The binder, a nanobody, covered a surface formed by two neighbouring stretches of strand and their adjoining loops on a gamma-butyrobetaine hydroxylase-like N-terminal domain-containing protein from unclassified Candidatus Omnitrophota. All structures and outcomes here were computed, and remain unverified by experiment.

Target sequence: MENEEKIIPERIWQADQDTLAIRWLDRHESTYASRFLRSKCQCAVCVDELSGETRLRPGSVAEDIQPRELESVGRYGLRIHWSDGHKTGIYSFDFLRTICPCSECKAKET

Starting binder sequence: QVQLVESGGGLVQAGGSLRLSCAASRSISNIFNLGWYRQAPGKQRELVADISFIGVAYYADSVKGRFTIARDNAKNTAYLQMNSLKPEDTAVYYCNAFTISGNEFDLWGQGTQVTVSS

Here is the predicted structure of the unmutated complex.
């Protein structure tokens, strides 16, 4: 990692009922819709370990999906318990920054 | 339900110090940010300082160098040391915590008055 500040969360909050927000130490702010985060879950139930492809079927994530519990995982990530009962996924802060959906971050993705 | 218990406010002369504390009333799975907002009469509530679960502190520009925030994760408690107090620091100080647990995700204390006389 070139700059640890871009993956260190300074602040985490709900921007609204459907949106988790993170302000990073480099002052960038990322917002994540609940459905977006749920669809990006990387656990073995959601992702084929060998191919890296999602096991989630199109449309399988409910439109009203919401986080029910948020837990830290050490200093490096979050575990999110979802309203559909799913709770096996860990979202590292590195991963969360990589998937930031803002136009600036998307323009840098290749 | 989780409640935030605030203490430490009061009246102090300019140049003096106060220490605020804020504790969760019972254990919750994780508190990610714990800190204080303040609101003076006729003004909007503003973030003063908070501290993340990994110990990263944030301070508003108006309090940098004078206020220090710390947290004790074992006790789910934050402390705000307020030094070199000025009359413009006079406000109601509200403890705030971010957590997601059931239907709760933005917890607020009832507020404590800080008054700095000139």
């Amino acid at each position: 990692m070139e700059n640890e500040e871009k993956i260190i969360p300074e602040r985490i909050w709900q921007a609204d009922q459907d949106t988790l927000a993170i302000r990073w130490l480099d002052r960038h702010e990322s917002t994540y819709a609940s459905r977006f985060l749920r669809s990006k879950c990387q656990c073995a139930v959601c992702v084929d370990e060998l191919s890296g492809e999602t096991r989630l079927r199109p449309g399988s994530v409910a439109e009203d999906i919401q986080p029910r519990e948020l837990e830290s995982v050490g200093r490096y990530g979050l575990r999110i318990h979802w309203s559909d009962g799913h709770k096996t996924g860990i979202y590292s802060f590195d991963f969360l920054r990589t998937i930031c959906p803002c136009s600036e971050c998307k323009a840098k993705e290749t | 339900q989780v409640q935030l218990v605030e203490s430490g406010g009061g009246l102090v002369q300019a140049g003096g110090s106060l220490r605020l504390s804020c504790a969760a009333s019972r254990s919750i799975s994780n508190i990610f940010n714990l800190g204080w907002y303040r609101q003076a009469p006729g003004k909007q509530r503003e973030l003063v300082a908070d501290i993340s679960f990994i110990g990263v502190a944030y301070y508003a520009d108006s309090v940098k160098g004078r206020f220090t925030i710390a947290r004790d994760n074992a006790k789910n408690t934050a402390y705000l040391q307020m030094n070199s107090l000025k009359p413009e620091d006079t406000a109601v100080y509200y403890c705030n915590a971010f957590t997601i647990s059931g239907n709760e995700f933005d917890l607020w204390g009832q507020g404590t008055q800080v008054t700095v006389s000139s």

Numbering is sequential along each chain, with no antibody scheme applied. At the start, the binder's Phe32 (CDR1) and Phe98 (CDR3) both rested on target Ile12 and Leu70, while its Tyr37 and Asp50 engaged target Arg11. CDR2 reached toward target Pro9, Arg75 and Phe93. Each trial was made on the best design so far, called the working design.

Trial 1 made the change F105Y, and predicted association was about on par with the starting design. Tyrosine lay against target Gln14 just as phenylalanine had, suggesting room for a hydroxyl. Binder Asn30 gained a hydrogen bond to the target's Ser72 backbone, without evident benefit. The change was not kept.

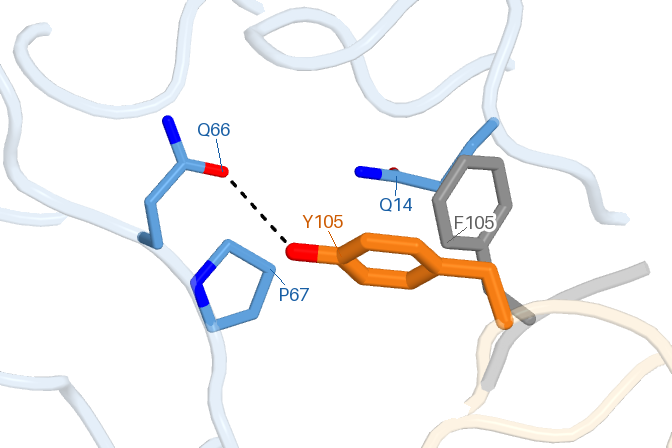
F105Y near target Gln14, Gln66 and Pro67, with the old side chain gray, the new one orange and target residues blue. These views use one predicted model apiece and draw its polar contacts as dashes; the discussion ignores those that don't recur across predictions.

In trial 2, F53H+V56R+Y58R+I100T produced looser predicted binding than the working design. The variant could not be placed reliably, so its contacts were unknown. Binder Phe53 had covered target Ser72 and Phe93, and Ile100 had lain along target Pro67 to Leu70. Smaller, more polar replacements may have served these spots poorly, though the arginines introduced near target Glu10 could also have contributed.

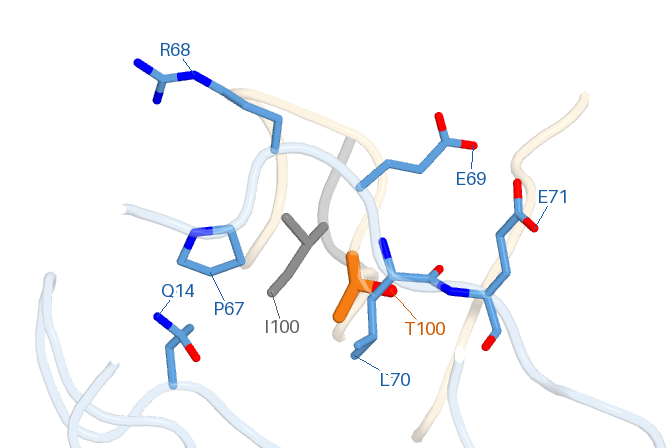
I100T, overlaid on the earlier design's pose, with target Gln14 and Pro67 to Glu71.

Owing to trial 3's N30R+D50E+S52D+F98M, the modelled complex weakened greatly, and its arrangement became uncertain. The changes removed the binder's ring from target Ile12, Trp13 and Leu70, lengthened the acid paired with target Arg11, and added negative charge near target Glu10. Their effects could not be separated.

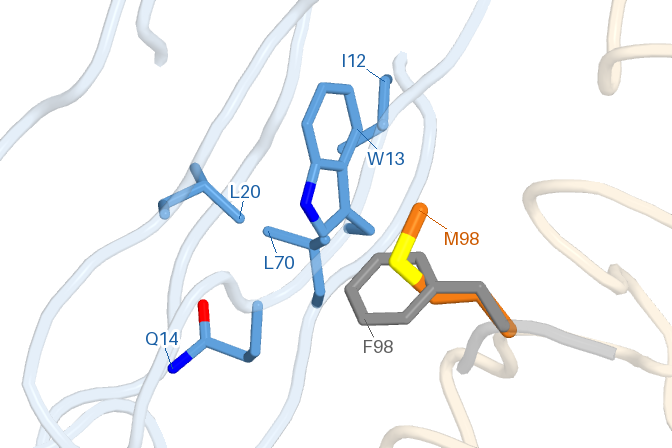
F98M, overlaid on the earlier design's pose, with target Ile12, Trp13, Gln14, Leu20 and Leu70.

With S52L+Y58R+F98Y+N103Q introduced in trial 4, predicted affinity fell. No dependable pose emerged. Binder Ser52, Tyr58 and Asn103 had only grazed the target, whereas Phe98 had sat in a largely nonpolar patch. A hydroxyl there might have been costly to bury, but the other side chains also grew longer and could have interfered.

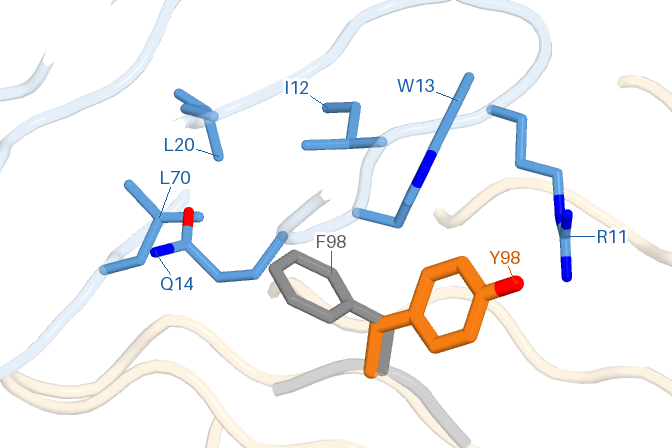
F98Y, overlaid on the earlier design's pose, with target Arg11 to Gln14, Leu20 and Leu70.

Trial 5 tested N33F+D50L, and predicted affinity was greatly diminished versus the working design. The binding geometry was unresolved. Binder Asn33 had hydrogen bonded to the backbone of target Glu10 and Ile12, and Asp50 had formed a salt bridge with target Arg11. Neither hydrocarbon replacement could supply those bonds.

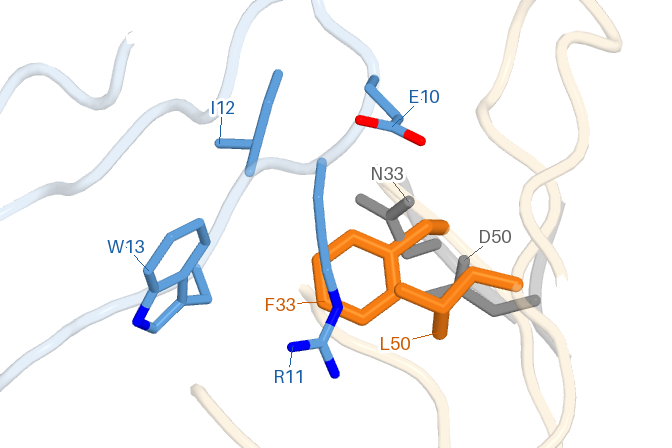
N33F+D50L, overlaid on the earlier design's pose, with target Glu10 to Trp13.

For the binder carrying F32T+D50W+I54D+Y58E in trial 6, predicted association was disfavored relative to the working design. Its placement was doubtful. Threonine offered much less surface than binder Phe32 had spread over target Ile12, Leu70 and Leu78, and tryptophan could not keep the salt bridge. Aspartate also replaced an isoleucine resting on target Pro9 and Arg75. No single cause could be assigned.

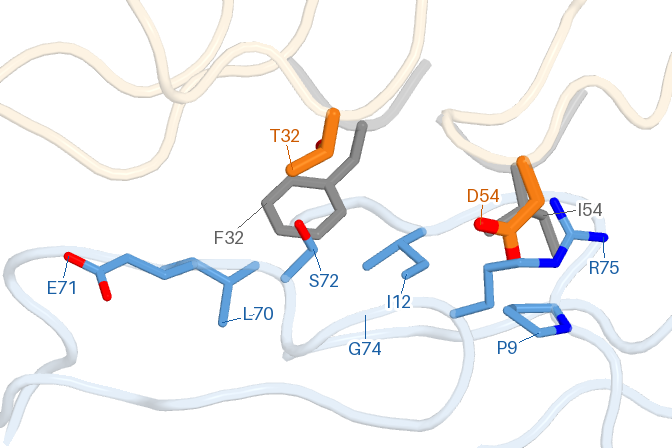
F32T+I54D, overlaid on the earlier design's pose, with target Pro9, Ile12, Leu70 to Ser72, Gly74 and Arg75.

In trial 7, N33Y produced looser predicted binding than the working design. The tyrosine leaned on target Arg11 and Ile12 and hydrogen bonded to Arg11, but asparagine's bonds to the Glu10 and Ile12 backbone were gone. The new contacts apparently did not compensate for leaving those backbone groups without an amide partner.

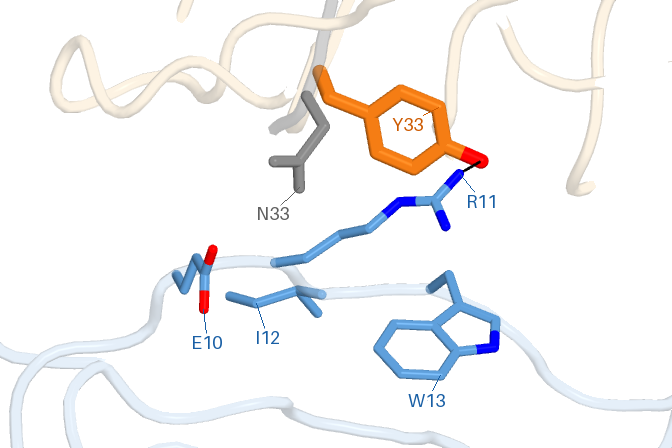
N33Y with target Glu10, Arg11, Ile12 and Trp13.

Owing to N33Q in trial 8, the modelled complex strengthened. Glutamine preserved the hydrogen bonds to the target's Glu10 and Ile12 backbone and the contact with Arg11. Elsewhere, binder Asn30 bonded to the target's Ser72 backbone, Phe53 reached target Ile12, and Phe98 reached target Leu20. The extra methylene may have let the loops settle better while the amide stayed engaged. This became the working design.

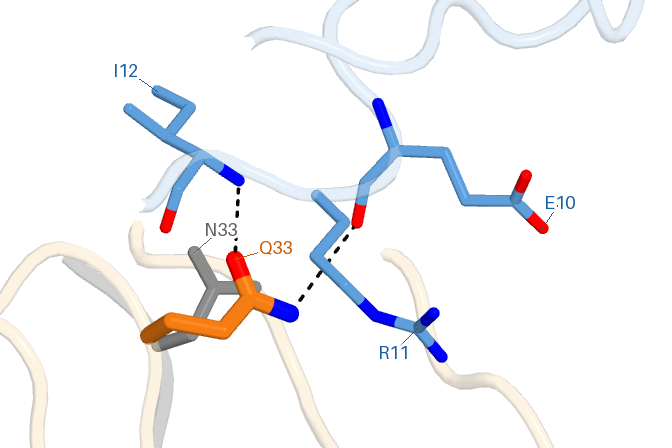
N33Q with target Glu10, Arg11 and Ile12.

With N30I+D50S+G55D+F105R introduced in trial 9, predicted affinity held roughly steady. The binder gave up the salt bridge to target Arg11, Asn30's bond to target Ser72, and Phe32's contact with target Ile12. In return, binder Leu47 met target Arg11, and Arg105 left target Gln14 and Gln17 to bond with the Pro67 backbone, albeit near the like charge of target Arg68. Gains may have offset losses, and the salt bridge appeared dispensable in this combination. The changes were not kept.

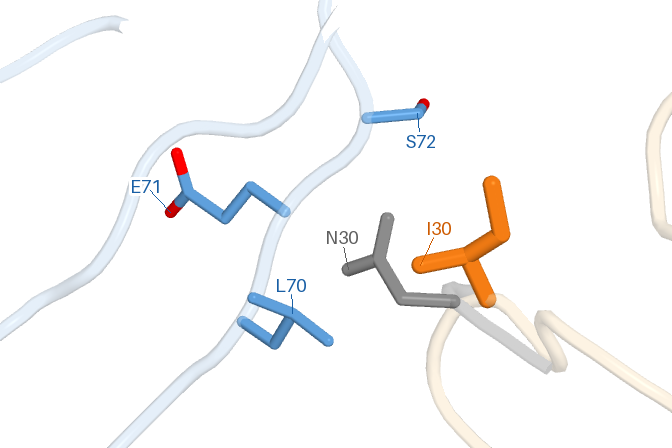
N30I with target Leu70, Glu71 and Ser72.

Trial 10 tested F32R+Y58T+S101F+F105G, and predicted affinity dropped far below that of the working design. The pose was unreliable. Arginine brought a charge to where binder Phe32 had met target Ile12, Leu70 and Leu78, a plausible penalty. However, glycine also removed the ring lying on target Gln14 and Gln17, and the two peripheral changes were not tested separately.

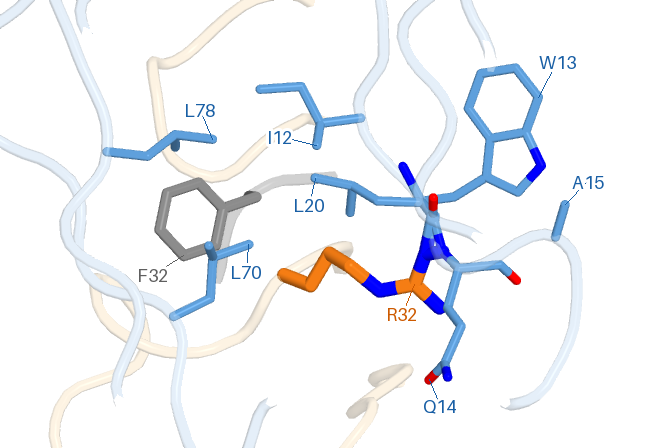
F32R with target Ile12 to Ala15, Leu20, Leu70 and Leu78.

For the binder carrying Q33R+Y58R+F98I+S101L in trial 11, predicted association was strongly disfavored. No trustworthy complex was obtained. Both new binder arginines occupied positions that had been near target Arg11, inviting repulsion. The amide at binder position 33 and the ring at 98 were also lost, leaving several possible explanations.

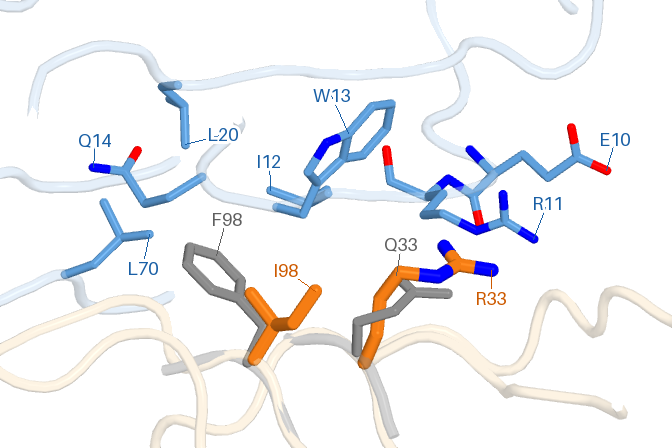
F98I+Q33R, overlaid on the earlier design's pose, with target Glu10 to Gln14, Leu20 and Leu70.

In trial 12, F98H produced much looser predicted binding than the working design. This change alone left the pose in doubt. Binder Phe98 had contacted target Ile12, Trp13, Gln14, Leu20 and Leu70, and histidine's smaller, polar ring was probably a poor match for that mostly hydrophobic patch.

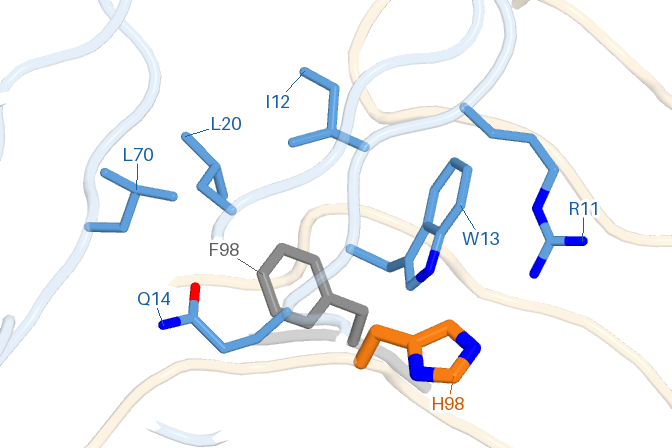
F98H with target Arg11 to Gln14, Leu20 and Leu70.

Owing to F53L in trial 13, the modelled complex weakened. Leucine still touched target Ser72 but lost phenylalanine's contacts with Ile12 and Phe93, and binder Asn30 slipped off target Leu70. The position seemed to need the reach of an aromatic ring.

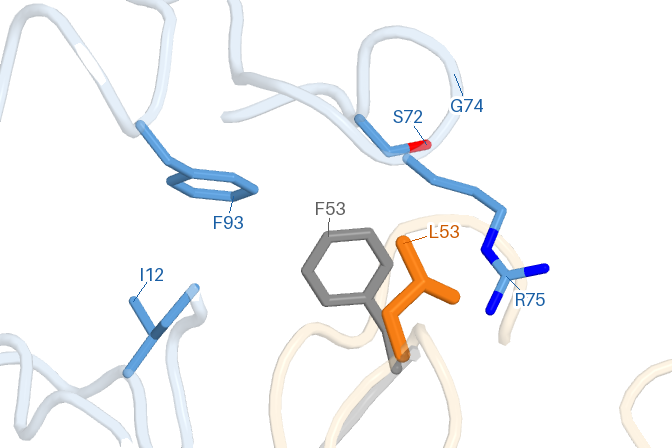
F53L with target Ile12, Ser72, Gly74, Arg75 and Phe93.

With F98M introduced by itself in trial 14, predicted affinity fell sharply. The binder again lacked a credible placement. Methionine is nonpolar but flexible and narrow, so taken with the histidine result, this suggested that the patch around target Ile12 and Leu70 needed a side chain both flat and hydrophobic.

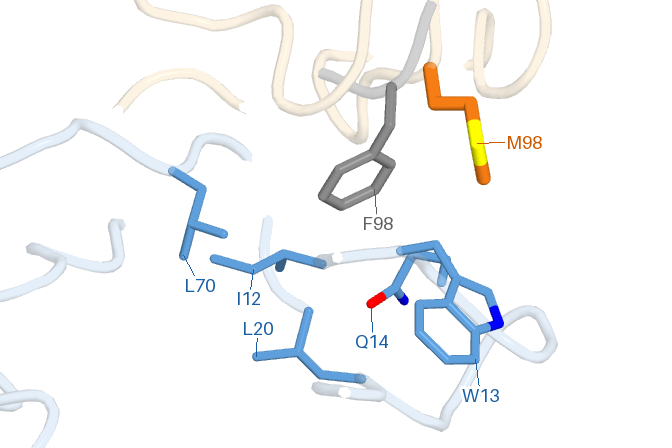
F98M with target Ile12, Trp13, Gln14, Leu20 and Leu70.

Trial 15 tested S52N+F105Y, and predicted affinity improved over the working design. Binder Ser52 had only brushed target Pro9 and Glu10, whereas asparagine hydrogen bonded to the backbone of both. Tyr105 kept phenylalanine's contacts with target Gln14 and Gln17. Since F105Y had been neutral in trial 1, the new amide was the likelier contributor, although it was never tested alone. Both changes entered the working design.

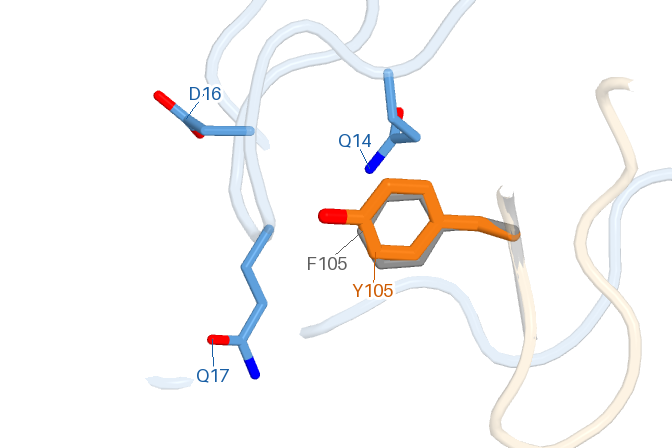
F105Y with target Gln14, Asp16 and Gln17.

For the binder carrying I54L+A57P+G102D+N103G in trial 16, predicted association was favored over the working design. In CDR3, Asp102 kept the backbone pairing with target Arg68 and added a backbone hydrogen bond to target Glu69. Gly103 also paired with Arg68, which asparagine had scarcely reached, perhaps because glycine let the loop turn more freely. In CDR2, Leu54 stayed on target Pro9 and Arg75 but lost a backbone bond to the latter, while Pro57 skimmed target Glu10. Binder Leu47 and Tyr58 settled against target Arg11, while Phe32 and Phe53 left target Ile12. All four changes were kept, with the credit shared.

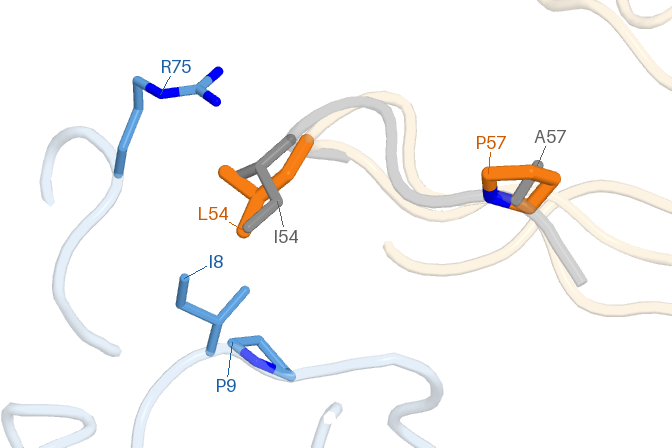
I54L+A57P with target Ile8, Pro9 and Arg75.

The best design overall carried N33Q+S52N+I54L+A57P+G102D+N103G+F105Y. It was predicted to bind far better than the starting design, with a confidently modelled interface.

Final binder sequence: QVQLVESGGGLVQAGGSLRLSCAASRSISNIFQLGWYRQAPGKQRELVADINFLGVPYYADSVKGRFTIARDNAKNTAYLQMNSLKPEDTAVYYCNAFTISDGEYDLWGQGTQVTVSS

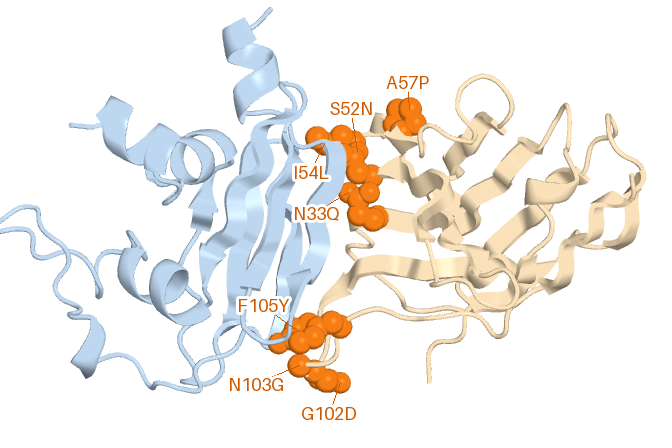
The whole final complex, with the target pale blue, the binder pale orange and side chains that differ from the start as orange spheres.

The predictions favored a binder that combined aromatic packing with hydrogen bonds to the target's backbone. Phenylalanine was preferred at binder position 98, over target Ile12 and Leu70, and at 53, against target Phe93. Phe32 and Ile100 also covered target Leu70, though they were only replaced alongside other changes. The best design placed amides at binder positions 33 and 52 along the target's Pro9 to Ile12 backbone, and paired its CDR3 backbone with target Arg68 and Leu70. Binder Tyr37, Leu47, Asp50 and Tyr58 surrounded target Arg11, although the salt bridge was not always required. Position 105 accepted either phenylalanine or tyrosine. The clearest things to avoid were histidine or methionine at binder position 98, leucine at 53, and tyrosine in place of the amide at 33.